The target, a DUF309 domain-containing protein from Paenibacillus: MRTSYDRLFIRFLKLFNEHRDYYTCHDVMEELWLEEGRKPFYQGLLQVAVGLHHWHHRNTAGAIKLWEAALHKLAPYPDICMGIELGIVRVETALLLEIVSSEEGAQAEPRDITIPIIDVELMQLVSLDDIDLSLD

The starting design, a minibinder of 93 residues: MSERDRELLERLERLADEAYARIYPDDPESRRRYARHRNRIFRRYIEQGIDRAILDRIERGLERIVEALRDGMDPEEARELLFLLKPDEMFFD

Folding the sequences together gives this model.
Amino acid sequence: MRTSYDRLFIRFLKLFNEHRDYYTCHDVMEELWLEEGRKPFYQGLLQVAVGLHHWHHRNTAGAIKLWEAALHKLAPYPDICMGIELGIVRVETALLLEIVSSEEGAQAEPRDITIPIIDVELMQLVSLDDIDLSLD
Amino acid sequence: MSERDRELLERLERLADEAYARIYPDDPESRRRYARHRNRIFRRYIEQGIDRAILDRIERGLERIVEALRDGMDPEEARELLFLLKPDEMFFD
């Protein structure tokens, strides 16, 4: 039976929300981005994840740069898009960008974003324990 | 795929295989997984028409990473360089 969502998108959400494996997120989303004609939607989500990777590795300049680009890429999309609350993702990314850019940012502990999933089918698919999280 | 493209893929595959063998010397599962994925991505760059100048830059970057690994670069540092070794438009458009 075929799902409404690409396997790579499901894997990205599971890696992002459950595992906080932003390194693997960028590889998975790069592949999806290439498959989907390099759409800004996938590039923007990739940049959110890459920014989190940078912040968790103490590269605040890299996080700032990637999140500024991500917010630009994601701005034209609806608040509800591809089964997720993209509007919340944009708001939370903007909040983290503000924190990291402030004087507090120099000493702030890295945080995570959770991408809210609102489509029931997508929620169920991301929840499956047998999702292969490998790149192959 | 043209002969020129196939030759580029073969060079990229050889470089990636060596890089991941040196990054994961005691973890053959990770070595195989990351090398296969990177090689699949290289093929997709060609199939999706990524500019040859960008692919040449990626090859040069991969060569530098492999040379640095041969010279004793910390595998975690090499993983971070590989993280960045992507077409510019992925990160900075």

The site lay mostly on the target's helices and had two chemical characters. One part was acidic, with D27, E30, E31 and E35 arranged around L34. The other was rich in aromatic and aliphatic side chains, including Y23, H26, W33, L46, V50, H53 and L66. The starting binder met the acidic part mainly with helix 2, and the other part with helix 4 and the loop that followed it. All structures and binding effects described here were computed, and none was measured.

Each variant was made from the best design so far, called the template, and compared with it.

## Variant 1: L81E, E89P, F91L

Together, L81E, E89P and F91L weakened predicted binding. Position 81, in helix 4, made no steady contact in either form. In the loop, P89 kept a backbone hydrogen bond to target Q43 and touched L46, but gave up the glutamate's salt bridge to target R38 and its packing on W33. L91 lost the phenylalanine's contacts with target L46, Q47, V50 and L66, while binder M90 picked up target K65, L66 and A69. The loop seemed to have settled less favorably in this setting, though no single edit could be blamed.

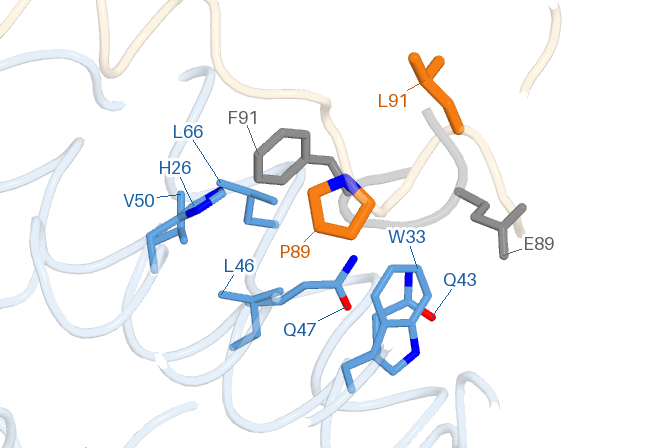
E89P and F91L near target W33, Q43, L46 and V50, with old side chains in gray, new ones in orange and target residues in blue. Here and below, any dashes link polar atoms that lie close in one sampled model; only those that persist from model to model count as bonds in the text.

## Variant 2: K86R

K86R, in helix 4, was predicted to destabilize the complex. Arginine kept the salt bridges to target D27 and E30 and added a hydrogen bond to H26. Elsewhere, however, binder H37 and F83 lost their hydrogen bonds to target E31 and H26, respectively, and binder I41 left target L34. The broader guanidinium group may have been accommodated at its neighbors' expense.

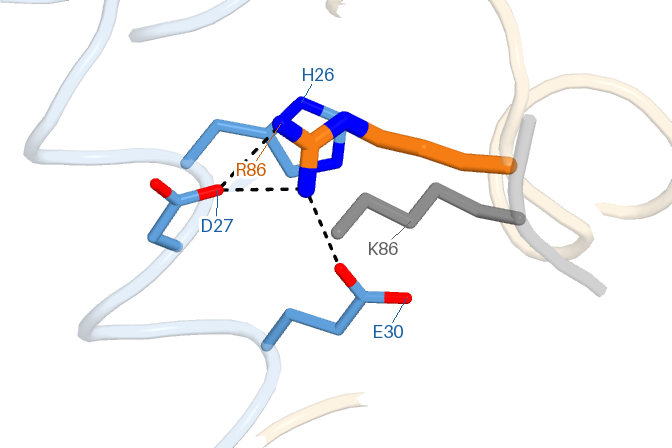
K86R beside target H26, D27 and E30.

## Variant 3: D56E

D56E left predicted affinity essentially unchanged, and the template was retained. This helix 3 position made no steady contact with the target, so a longer side chain of the same charge presumably had little to act on.

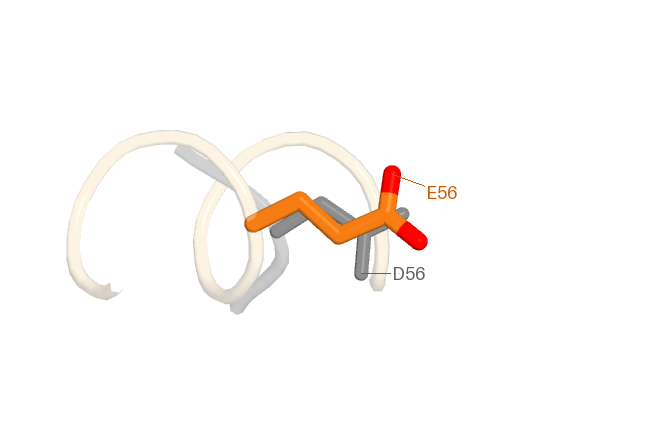
D56E, with no target residue close enough to be drawn.

## Variant 4: M90I

The loop edit M90I underperformed in silico. Isoleucine rested against target E30, W33 and L46, as methionine had, and its backbone formed a hydrogen bond to Q43. The contacts did not explain the decline, although a stiff, beta-branched side chain may have suited the loop less well.

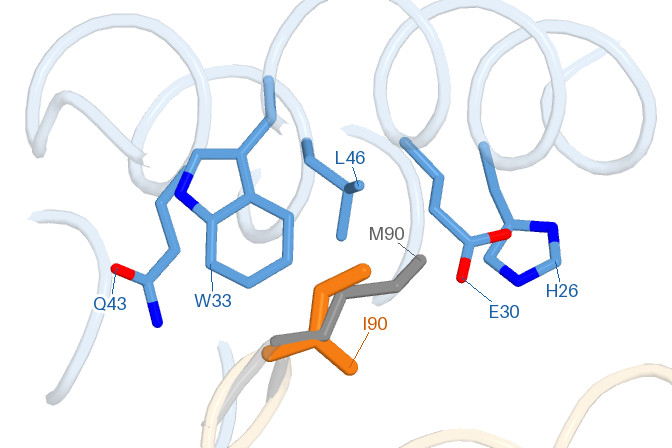
M90I among target E30, W33, Q43 and L46.

## Variant 5: I50M, P87S, M90L

With I50M, P87S and M90L, predicted affinity increased, and this variant became the template. L90 exchanged target E30 and W33 for H26, Q47 and V50, kept L46, and made backbone hydrogen bonds to Q43 and Q47. In helix 4, P87 had only grazed target E30, whereas S87 formed a hydrogen bond to target H54. Binder M50, in a loop, lost the isoleucine's contact with target R38.

The binder's own R38, in helix 2, also gained salt bridges to target D27 and E30. Removing the proline and seating leucine among aliphatic neighbors may have improved the fit across the site, but the contributions could not be separated.

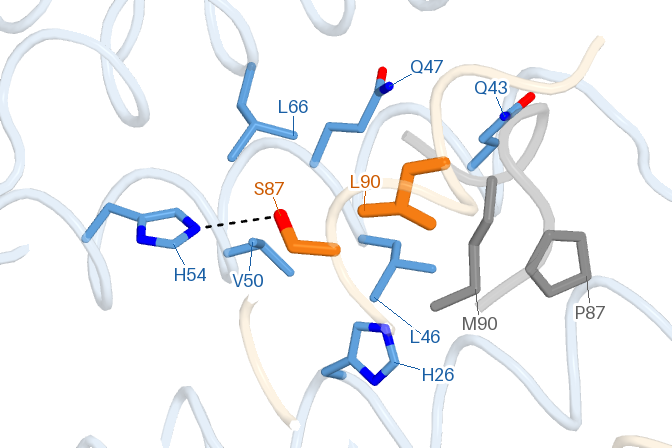
M90L and P87S with target H26, Q43, L46, Q47, V50 and H54.

## Variant 6: K86A, S87T, L90I

Predicted binding was weaker after K86A, S87T and L90I. Alanine could not replace the lysine's salt bridge to target D27 and scarcely reached H26. T87 lay against target H26 and V50 without the serine's hydrogen bond to H54, and I90 kept none of the leucine's steady contacts. Both the lost charge pair and the detached loop residue were plausible causes.

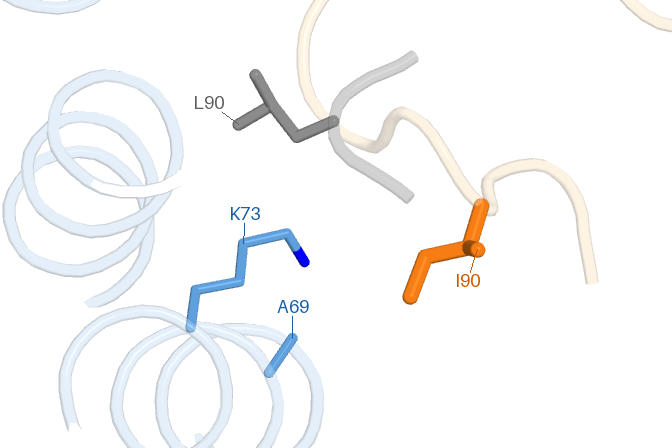
L90I near target A69 and K73, with the old binder laid onto the new pose.

## Variant 7: I41Y, Y45W, F91M

The combination of I41Y, Y45W and F91M was predicted to be severely damaging, and no reliable bound arrangement emerged. In the template, helix 2 placed I41 against target E30, E31 and L34, and binder Y45 donated a hydrogen bond to target E30. In the loop, F91 lay on target K65 and L66. Larger rings on successive turns may have crowded the helix contact, and tryptophan also lacked the tyrosine's hydroxyl.

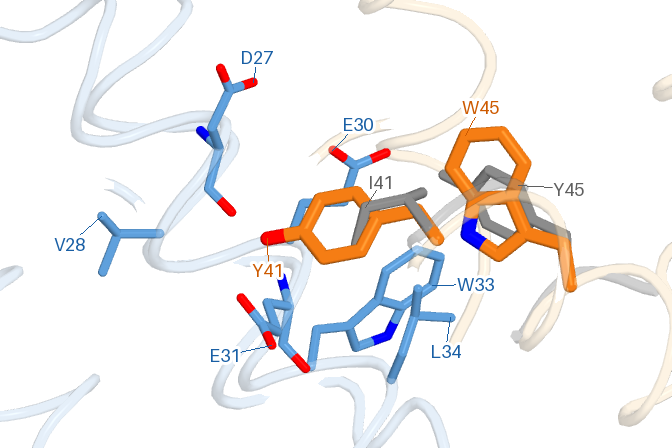
I41Y and Y45W near target E30, E31 and L34, with the variant laid onto the template's pose.

## Variant 8: E80Q, L84V, D88S

E80Q, L84V and D88S were predicted to be tolerated, but brought no clear gain and were not carried forward. Q80 preserved the hydrogen bond from helix 4 to target H53, suggesting that this contact needed no negative charge. V84 only brushed target H54, and loop position 88 remained unengaged. Binder S87 lost its hydrogen bond to target H54 with no evident net cost.

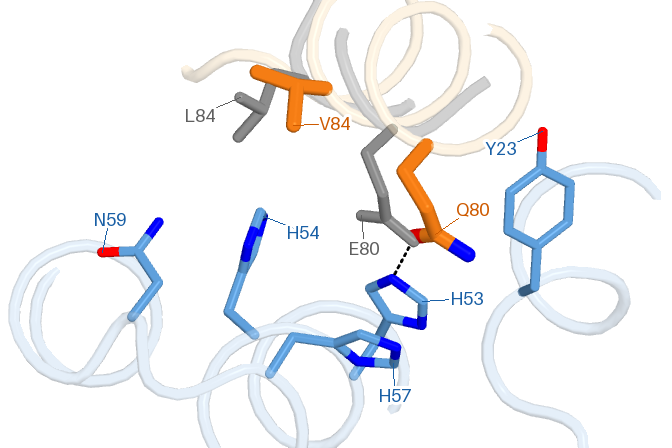
E80Q and L84V near target Y23, H53, H54 and N59.

## Variant 9: Q48M, R79W, K86H

Predicted affinity decreased sharply with Q48M, R79W and K86H, and the binder could not be placed with confidence. In the template, Q48 in helix 2 had formed a hydrogen bond to the backbone of target L34, which a methionine side chain could not reproduce. In helix 4, R79 had rested on target Y23 and K86 had paired with target D27. Histidine, shorter and mostly neutral, was probably a poor partner for that acid, although its effect was not isolated.

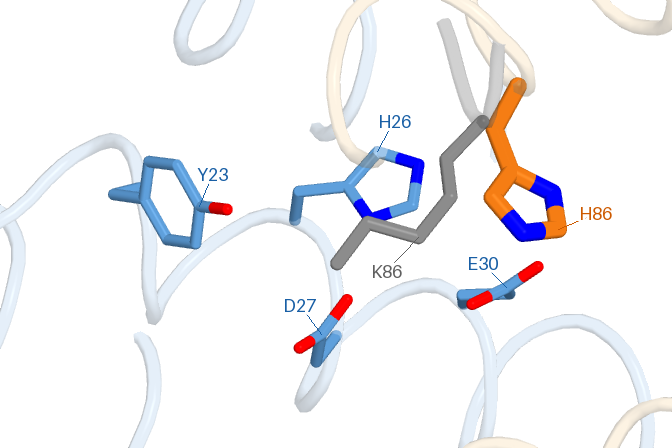
K86H near target Y23, H26, D27 and E30, with the variant laid onto the template's pose.

## Variant 10: F91L

On its own, F91L was predicted to stabilize the complex, and it entered the template. Leucine touched the same target residues as phenylalanine, K65 and L66. Binder Y45 and E80 gained packing on target E30 and H53, respectively, while a few contacts lapsed, including that of binder L90 with target V50. The smaller side chain may have let the rest of the interface settle more comfortably. The same edit had appeared in variant 1, with different companions and a differently seated loop, so that result had been a poor guide to its value here.

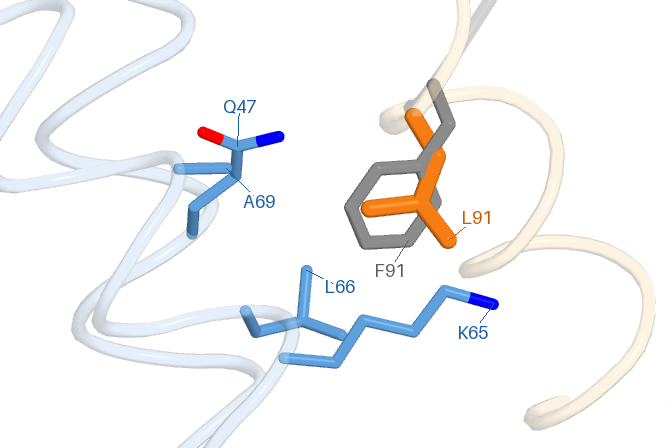
F91L beside target Q47, K65, L66 and A69.

## Variant 11: F83V, K86R, L90G

F83V, K86R and L90G underperformed by a wide margin in silico, yielding no dependable model of the complex. From helix 4, F83 had nestled among target Y23, H26, V50, H53 and H54, a largely aromatic surface that valine was probably too small to cover. Glycine removed the loop side chain that had met target W33, L46 and Q47. K86R had already been unfavorable alone, so any of the edits could have contributed.

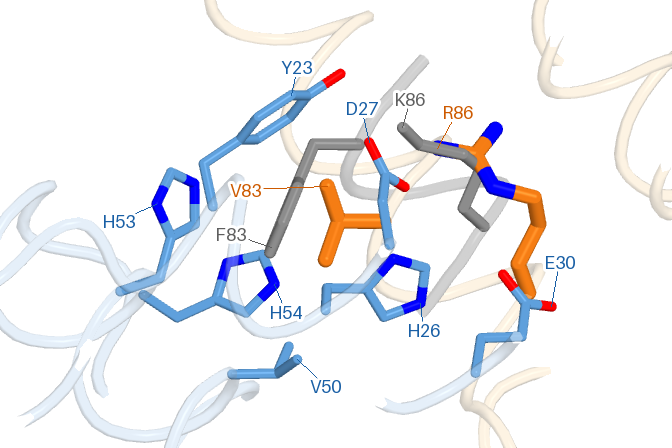
F83V and K86R with target Y23, H26, D27, V50, H53 and H54.

## Variant 12: R38Y, F83R, E89H

R38Y, F83R and E89H were predicted to destabilize the complex greatly, leaving the binding geometry unresolved. Tyrosine at binder position 38 removed the charge that had paired with target D27 and E30. Arginine at 83 introduced a charge where a nonpolar ring had lain against target Y23, V50 and the nearby histidines. Binder E89 had made no steady contact, which made the other two edits the likelier causes.

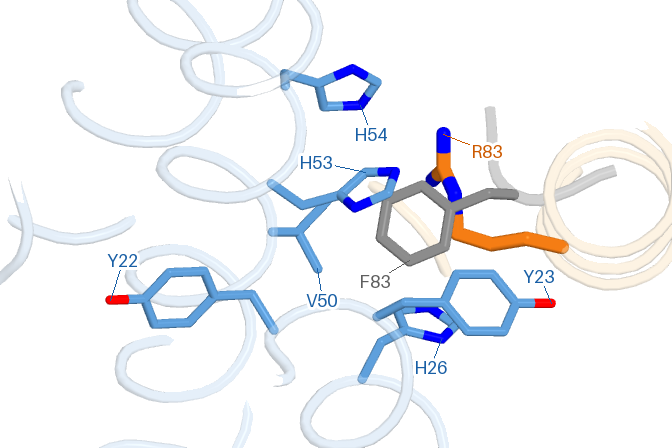
F83R among target Y23, H26, V50, H53 and H54.

## Variant 13: R40K, Y45N, R79V

Much weaker predicted binding followed R40K, Y45N and R79V, and the new contacts could not be assigned. In helix 2, R40 had formed a salt bridge to target E31 and a hydrogen bond to the backbone of L135. Lysine kept the charge but offered fewer hydrogen bond donors. Asparagine was probably too short to match the reach of binder Y45 to target E30, W33 and L34, and valine at 79 may have covered target Y23 less well.

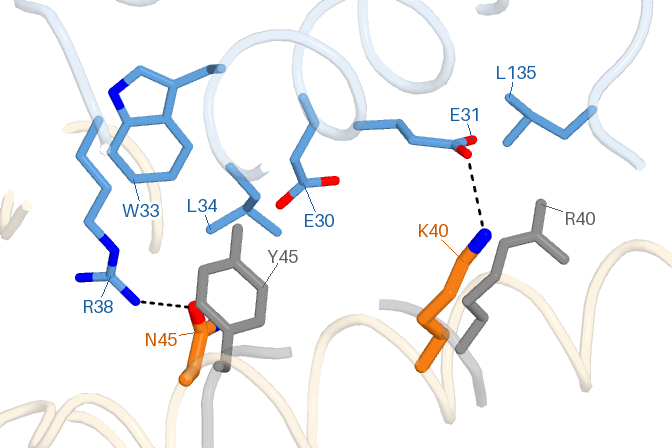
Y45N and R40K near target E30, E31, W33, L34 and L135.

## Variant 14: S87Y

The single edit S87Y was predicted to be highly damaging. Serine had fitted against target V50, whereas tyrosine made only glancing contact with target E30. Binder R38 lost its salt bridges to target D27 and E30, and new ones from binder R36 and K86 to target D136 and E30, respectively, did not compensate. The ring apparently found no room in the serine's place and shifted the binder on the site.

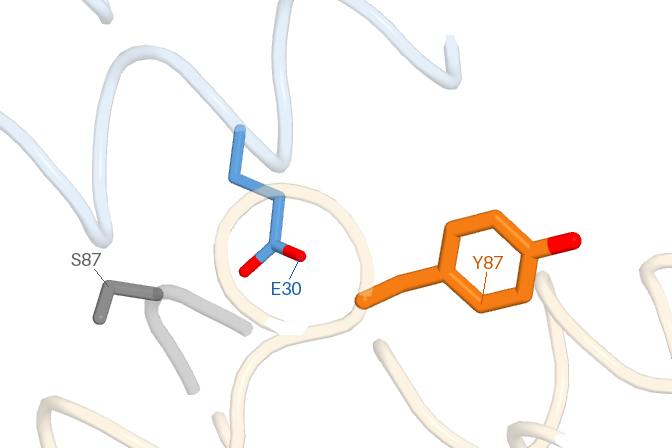
S87Y near target E30, with the old binder laid onto the new pose.

## Variant 15: R33K, I41L, L90P

R33K, I41L and L90P caused a large decrease in predicted affinity, with no well-defined docking. Binder R33 had touched target L135, and binder I41 had fitted against target E30, E31 and L34. Both replacements preserved chemical character while changing shape. Proline at 90 was more drastic, restricting the backbone and removing its amide hydrogen where leucine had bonded to target Q43 and Q47. It was a plausible cause, but was not tested alone.

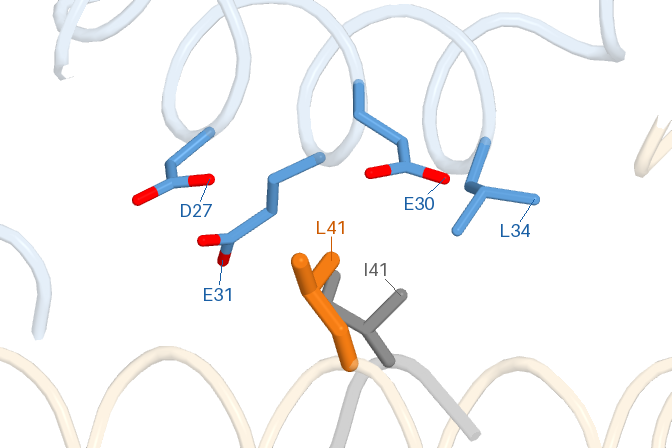
I41L beside target D27, E30, E31 and L34.

## Variant 16: A21D, A35K, E89W

Predicted binding was about the same with A21D, A35K and E89W, so the template stood. Position 21 in helix 1 and position 35 in helix 2 had no steady target contact before or after. W89 merely skimmed target E30, and its large ring presumably buried too little surface to help.

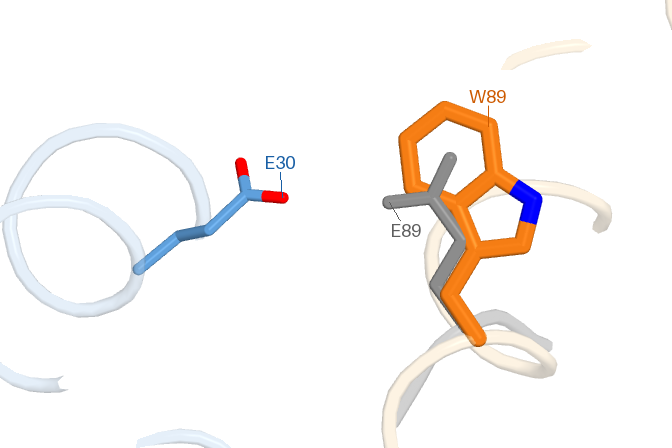
E89W near target E30.

## Variant 17: E13Q, N39H, E89P

The variant carrying E13Q, N39H and E89P outperformed the template in silico and replaced it. Positions 13 and 39, in helices 1 and 2, remained without steady target contacts. P89 packed against target K65 and L66, whereas the glutamate had lacked a partner. Binder K86 gained a backbone hydrogen bond to target H26, and binder Y45 lost its packing on target E30.

Proline may have steadied the loop while supplying nonpolar surface, though the other edits could have acted indirectly. In variant 1, E89P had sacrificed a salt bridge, but here there was none to lose.

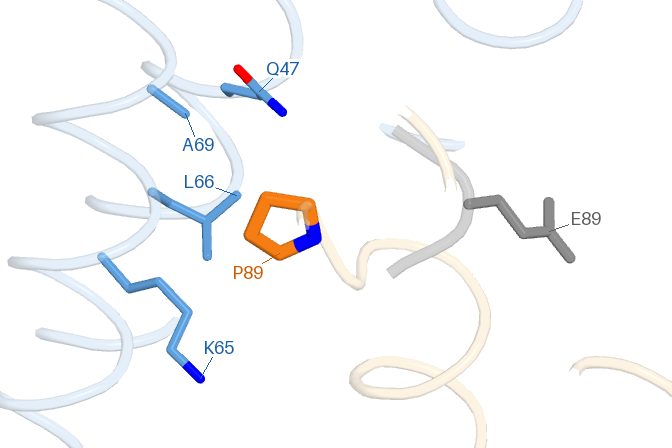
E89P near target Q47, K65, L66 and A69, with the old binder laid onto the new pose.

## The final design

Variant 17 was the best design overall: MSERDRELLERLQRLADEAYARIYPDDPESRRRYARHRHRIFRRYIEQGMDRAILDRIERGLERIVEALRDGMDPEEARELLFLLKSDPLLFD

It carried E13Q, N39H, I50M, P87S, E89P, M90L and F91L. Its predicted binding was far stronger than that of the starting design, and its interface was modelled with confidence.

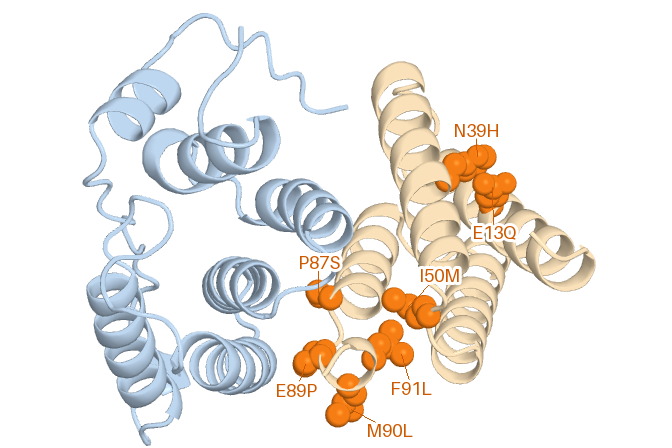
The final complex, with the target in pale blue, the binder in pale orange and side chains that differ from the start as orange spheres.

Against the target's acidic surface, the predictions favored a helix bearing long, positive side chains. Binder R38 paired with target D27 and E30, binder R40 with target E31 and D136, and binder R44 with target E31 and E35. On the same helix, I41 supplied compact nonpolar packing, while H37, Y45 and Q48 supplied hydrogen bonds. In helix 4, the favored residues were an aromatic F83 among the target's Y23, V50 and histidines, R79 against target Y23, a hydrogen-bonding side chain at 80, lysine at 86 and a small residue at 87.

In the binder's terminal loop, the predictions favored leucines at 90 and 91 and, once those were present, proline at 89. These preferences seemed to depend on context, since P89 and F92 held the loop's steady contacts in the final model. The clearest things to avoid, each tested alone, were a bulky ring at 87, arginine at 86 and isoleucine at 90. Combinations that replaced F83 or the contact residues of helix 2 were also predicted to be very damaging, although the blame could not be divided among their edits.